# Nanobody swaps against an anti-sigma factor antagonist

The target is an anti-sigma factor antagonist from Streptosporangiaceae.

Target sequence: MVPPDDTAFEVVLGEPGECTVVHIHGAFDWVTSPPLKANVERLWDSLRGGCLVLDLGPMSFCDSTGVGTLIELLNGCRERGVRLVLAAPPAYLRGMLTTTGLIELFEVTETVEQALQGSAGGEAGAGHPSPSR

Starting nanobody, numbered sequentially along the chain: EVQLQASGGGLVQAGGSLRLSCAASRSISSFIIMGWYRQAPGKQRELVASILSSGWTYYPDSVKGRFAISRDNAENTVYLQMNSLKPEDTAVYYCNTWLGRNLEFWGQGTQVTVSS

Folding the sequences together gives this model.
Amino acid sequence: MVPPDDTAFEVVLGEPGECTVVHIHGAFDWVTSPPLKANVERLWDSLRGGCLVLDLGPMSFCDSTGVGTLIELLNGCRERGVRLVLAAPPAYLRGMLTTTGLIELFEVTETVEQALQGSAGGEAGAGHPSPSR
Amino acid sequence: EVQLQASGGGLVQAGGSLRLSCAASRSISSFIIMGWYRQAPGKQRELVASILSSGWTYYPDSVKGRFAISRDNAENTVYLQMNSLKPEDTAVYYCNTWLGRNLEFWGQGTQVTVSS
Repeated sequence: MVPPDDTAFEVVLGEPGECTVVHIHGAFDWVTSPPLKANVERLWDSLRGGCLVLDLGPMSFCDSTGVGTLIELLNGCRERGVRLVLAAPPAYLRGMLTTTGLIELFEVTETVEQALQGSAGGEAGAGHPSPSR
Repeated sequence: EVQLQASGGGLVQAGGSLRLSCAASRSISSFIIMGWYRQAPGKQRELVASILSSGWTYYPDSVKGRFAISRDNAENTVYLQMNSLKPEDTAVYYCNTWLGRNLEFWGQGTQVTVSS
């Protein structure tokens, strides 16, 4: 049993063309975001044509480094035709994303289940961040 | 505590340019997210530009192509270059940084007035 701490995350791989879910537990900050980014980067081939759901519900804390990592992952997903969804962001983070305008770059859902339902019909993101590239 | 000071505002004719400065009391190398915002009388404060320490920038459509945000780490300063100014750009301009949950800091504003 791995004791929970504020640096933990877990990856639940989907079948090809389905979503992979990353559950972020505890802190998502300057210490914990680089390992998460590296882990996702090793998954690019298995993610192609599917989606990446970042479950922010179990996250207790996020700093500006964590947000920077979200932007880098968004760019990586767009380059590879992978749909990125932020699920269940805590209110303070959703507020900051709204205030800075960054929210308009992300598809955001209230729950992981909503993110997974959105992918079942293809590229149905409400914000229409269609990969035109 | 972080202190931010915006300056460089003034009166300018439509079509003109201004450069705003936001000086920080501490090194900005630790400020991953900085931004410029504006508030016109009777309006809500709105984003003008965001910049990440990585060099990433974001602009709402109302200013995209006319405004450019940049940072100078050596001077602990973030700039907003405003070109092709319009009367609707008239507002008090503020800079800010968000460091994390409950750690958001705002500067005092600087007035920009664009006459037609």

Nothing here is measured in a lab: every structure and outcome is a computed prediction.

## I32T, I33Q and W98H

The binder takes three swaps: I to T at position 32, I to Q at position 33 and W to H at position 98. The predicted outcome is a large decline in binding.

In the starting design, the first baseline, all three residues touch target S64. I33 in CDR1 and W98 in CDR3 also cover target V67 and M96. The mutant cannot be placed reliably. Polar replacements probably suit this nonpolar patch poorly, though no single swap can be blamed.

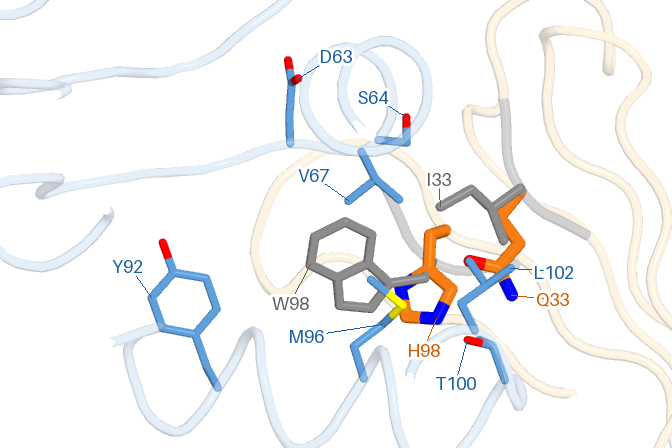
W98H and I33Q overlaid on the baseline pose near target S64, V67 and M96, with old side chains gray, new ones orange and target residues blue. In every panel, a dashed line is a polar contact in that particular model; the text counts only contacts that most of the models share.

## W56S

Predicted binding after swapping W to S at position 56 is far worse than the baseline's.

This CDR2 tryptophan lies against target I71 and N75, and without it no dependable pose emerges. Serine is presumably too small to cover that stretch of helix.

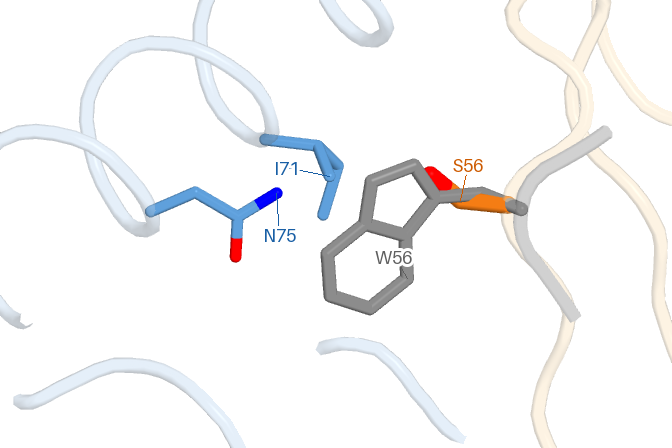
W56S overlaid on the baseline pose beside target I71 and N75.

## L52V

Carrying L to V at position 52, the binder is expected to attach much more firmly.

Both side chains meet target I71 from CDR2. Elsewhere, binder I32 gains contact with target T65 and binder Y58 settles against target E104, while binder W56 leaves target I71. The shorter valine may let the surfaces seat better, although these shifts hardly explain so large a gain. This mutant becomes the baseline.

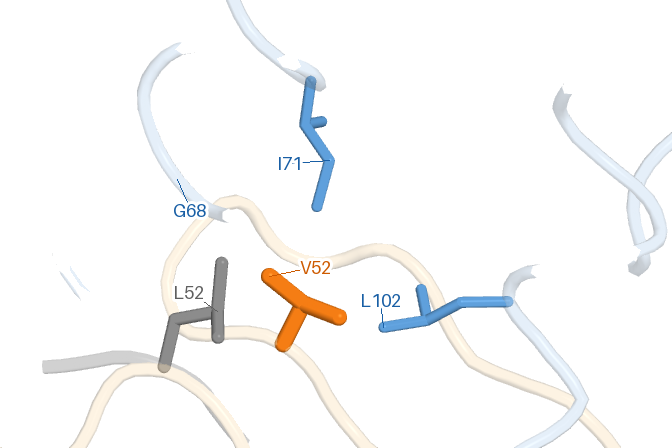
L52V with target G68, I71 and L102.

## L99Y

The complex bearing L to Y at position 99 is likely much looser than the baseline complex.

L99 in CDR3 shares a backbone hydrogen bond with target S64, whereas the tyrosine only grazes that residue. Binder I33 loses target V67 and M96, and binder W98 loses target D63, though binder Y37 gains a hydrogen bond to the backbone of target T99. In this baseline, the ring appears to unsettle the neighboring packing, and the swap is dropped.

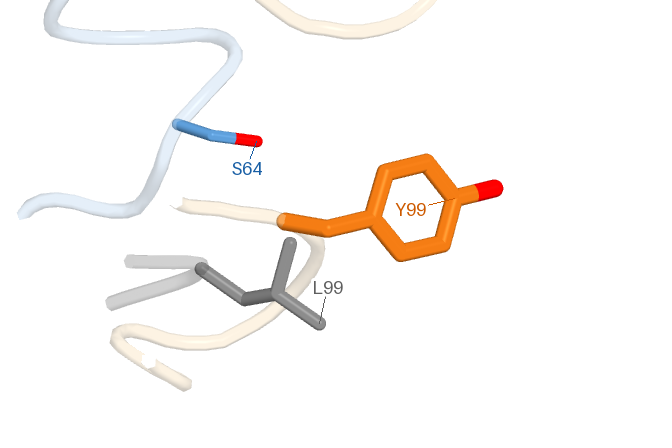
L99Y beside target S64.

## V52L, S54N and N102Y

Swapping V to L at position 52, S to N at position 54 and N to Y at position 102 makes the binder far inferior to the baseline in predicted binding.

Beforehand, binder V52 rests on target I71, binder S54 skims it, and binder N102 has no consistent partner. The mutant's pose is too uncertain to read. Undoing the favorable valine is a plausible cause, but the other swaps may contribute.

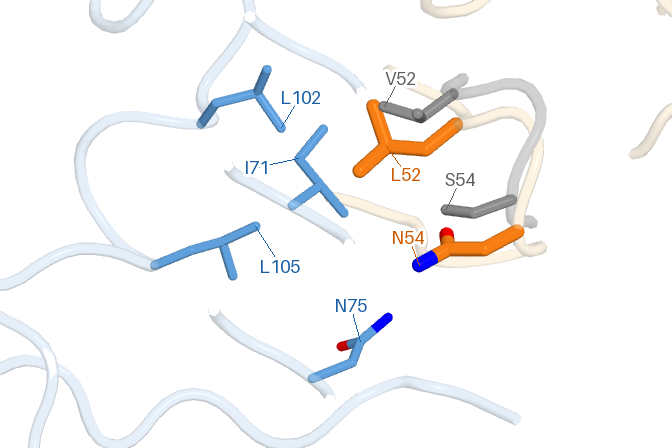
V52L and S54N near target I71, N75, L102 and L105.

## R101P

Swapping R to P at position 101 makes predicted binding stronger.

The CDR3 arginine contacts target F61 and Y92 and hydrogen-bonds to the backbone of target S60. Proline gives up that bond but keeps both aromatic partners. Binder I32 also reaches target G68, and the backbone of binder L99 adds a hydrogen bond to target S64. Proline's nonpolar ring suits aromatic neighbors, and its rigidity may steady the loop. The baseline now carries V52 and P101.

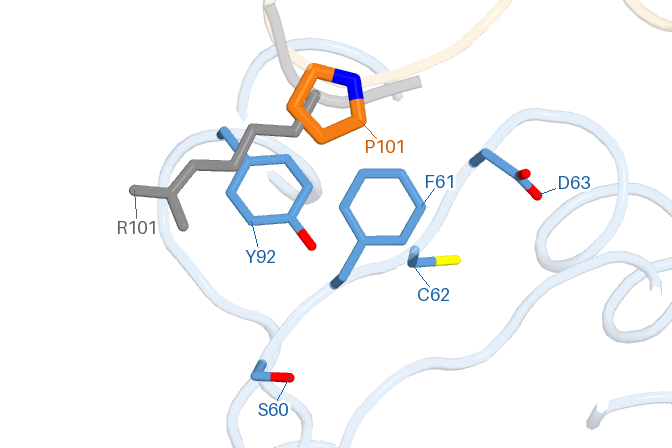
R101P with target S60, F61 and Y92.

## V52L, S54N and P101R

This mutant combines V to L at position 52, S to N at position 54 and P to R at position 101. The computed result is a steep decline in binding.

Binder L52 keeps target I71 but lacks valine's contact with target L102. Binder R101 keeps target Y92 but loses F61, and the asparagine finds no steady partner. The two contacts that arrived with proline disappear. Reversing both accepted swaps probably explains the loss, leaving the asparagine's own effect unknown.

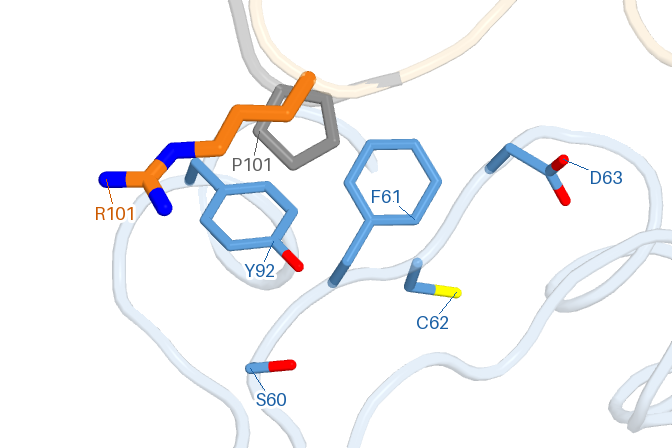
P101R with target S60, F61 and Y92.

## Y58V

Modelled binding after swapping Y to V at position 58 is about level with the baseline.

The CDR2 tyrosine touches target G101 and E104, while valine touches target G101 and L105. Binder W56 trades target L102 for N75, and binder I32 loses target G68. The ring seems dispensable here, but with no clear gain the baseline keeps Y58.

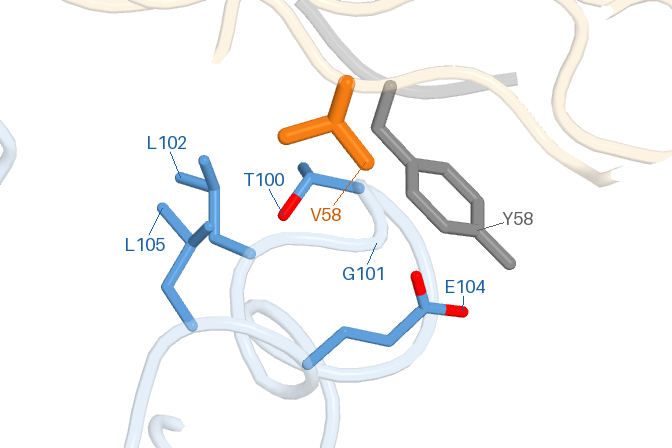
Y58V near target G101, E104 and L105.

## V52L, S54N and W56F

With V to L at position 52, S to N at position 54 and W to F at position 56, the binder is predicted to hold less firmly.

Leucine again misses target L102, and asparagine only brushes target I71 and E72. Phenylalanine retains target L102 and L105 but loses G101. Binder I33 also loses target L102, and binder L99 gives up its added bond to target S64. Thinner packing may be responsible, but the swaps cannot be separated.

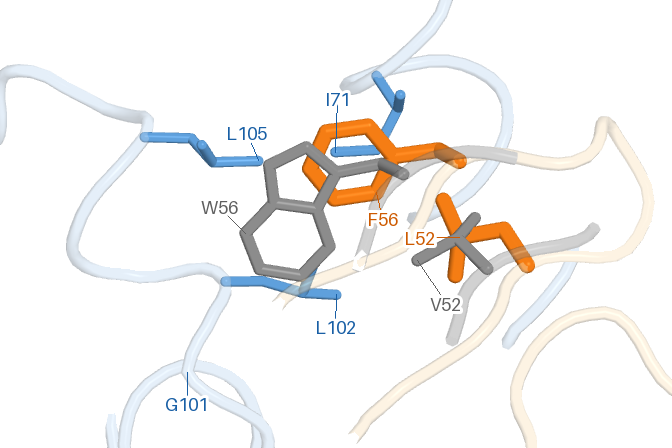
W56F and V52L with target I71, G101, L102 and L105.

## P101S

With P to S at position 101, the modelled complex is looser than the baseline's.

Serine keeps target F61 and Y92 and adds hydrogen bonds to the backbone of target C62, while binder L99 loses its added bond to target S64. New hydrogen bonds evidently do not guarantee a gain. Since serine and arginine both trail proline, loop restraint may matter more here.

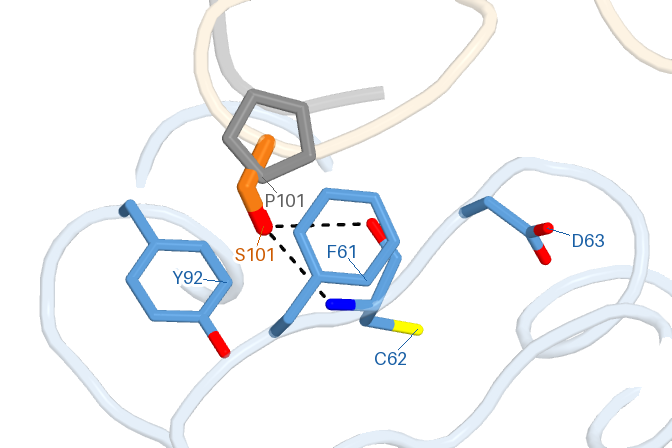
P101S with target F61, C62 and Y92.

## W56D

For binding the target, W to D at position 56 is predicted to leave the mutant inferior to the baseline.

In this baseline, tryptophan covers target G101, L102 and L105. Aspartate exchanges all that for a hydrogen bond to target N75, and binder I32 loses target G68. A small, charged group is probably a poor substitute for a broad ring beside leucines.

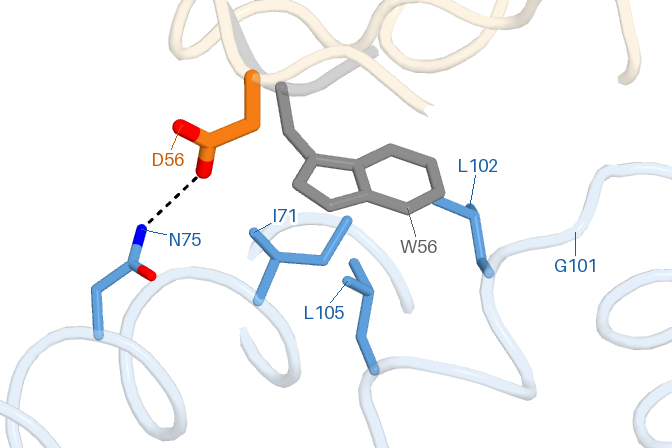
W56D with target N75, G101, L102 and L105.

## I32T, S50A and S54G

Together, I to T at position 32, S to A at position 50 and S to G at position 54 make predicted binding much weaker.

Threonine stays on target S64 and hydrogen-bonds to its backbone, but loses target G68. Alanine lacks the hydroxyl that links binder S50 to the backbone of target T100, and glycine loses a glancing contact with target I71. The missing hydroxyl is a reasonable suspect, though no mutant tests it alone.

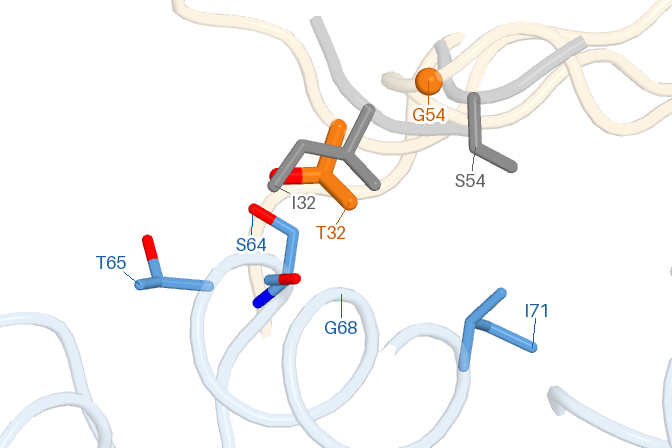
I32T and S54G with target S64, G68 and I71.

## I32P, S50D and P101R

The swaps here are I to P at position 32, S to D at position 50 and P to R at position 101. The expected outcome is a sharp fall in binding.

The baseline residues engage target S64 and G68, the T100 backbone, and F61 and Y92, respectively. The mutant has no trustworthy pose, so explanations are tentative. Proline may distort CDR1, aspartate may bury a charge against the target backbone, and arginine undoes an earlier gain.

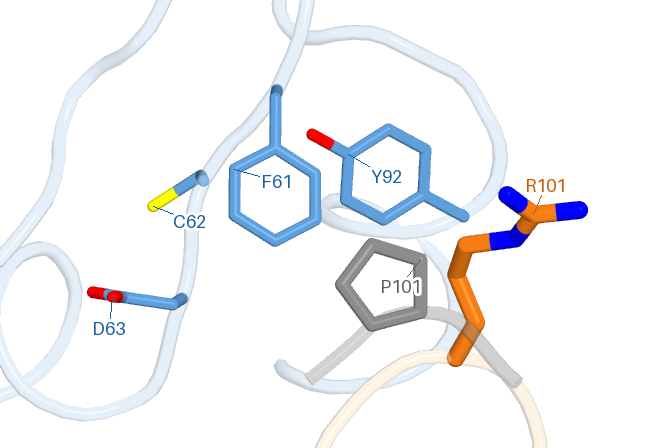
P101R near target F61, C62, D63 and Y92.

## S54N, Y58V and L99Y

After S to N at position 54, Y to V at position 58 and L to Y at position 99, predicted binding is better than the baseline's.

Asparagine, like serine, only skims target I71, and valine again trades target E104 for L105. Tyrosine now preserves the backbone hydrogen bonds to target S64. Binder W56 leaves target L102 but spreads onto I71, L74 and N75, while binder I32 loses target G68.

Alone, V58 is neutral, and Y99 is strongly unfavorable in a loop containing R101. Perhaps P101 helps the loop accommodate the ring, but the gain can be credited only to the combination. All three swaps enter the baseline.

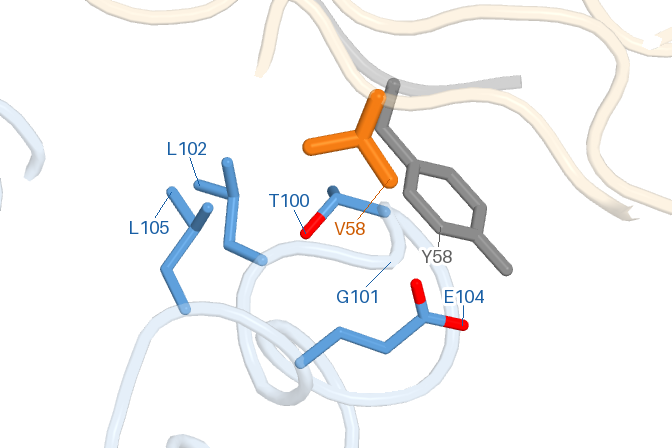
Y58V with target G101, E104 and L105.

## W56Y

Carrying W to Y at position 56, the binder is expected to attach less firmly.

Tryptophan spans target I71, L74, N75, L105 and P131. Tyrosine keeps only I71 and N75, adding a hydrogen bond to the latter. As with aspartate, that bond apparently cannot repay the lost nonpolar coverage, so W56 stays.

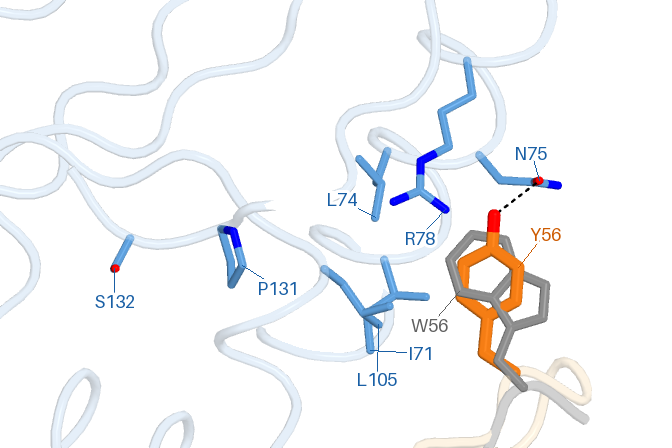
W56Y with target I71, L74, N75, L105 and P131.

## L52V, S54N, Y58V, L99Y and R101P together

The best design overall carries these five swaps. Its interface is modelled with confidence, and its predicted binding is far better than the starting nanobody's.

Final sequence: EVQLQASGGGLVQAGGSLRLSCAASRSISSFIIMGWYRQAPGKQRELVASIVSNGWTVYPDSVKGRFAISRDNAENTVYLQMNSLKPEDTAVYYCNTWYGPNLEFWGQGTQVTVSS

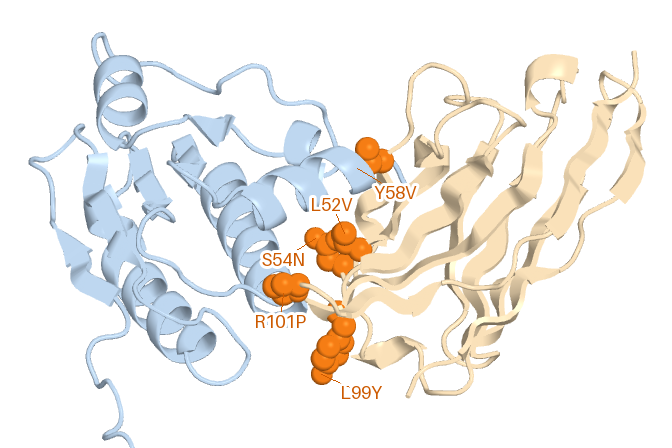
The final complex, with the target pale blue, the binder pale orange and side chains that differ from the start as orange spheres.

## What the target wants

The predictions favor a largely nonpolar binding face with a few backbone-directed hydrogen bonds. In CDR2, they favor compact valine at position 52, near target I71 and L102, and broad tryptophan at position 56. Binder S50 supplies a hydrogen bond to the backbone of target T100, while position 58 accepts tyrosine or valine.

In CDR3, proline is preferred at position 101, against target F61 and Y92. Position 99 holds target S64 through its backbone, and tyrosine there appears in an improved design only alongside N54, V58 and P101.

Binder I32, I33 and W98 together cover target S64, V67 and M96, and framework Y37 and L47 meet target T99 and T100. These look worth keeping, although the first three, like S50, are changed only in groups and the framework pair is untested.

The predictions argue against shrinking W56, restoring leucine at position 52, replacing P101 with serine or arginine, or making the I32, I33 and W98 cluster polar. They also suggest rechecking a rejected swap once its neighbors change.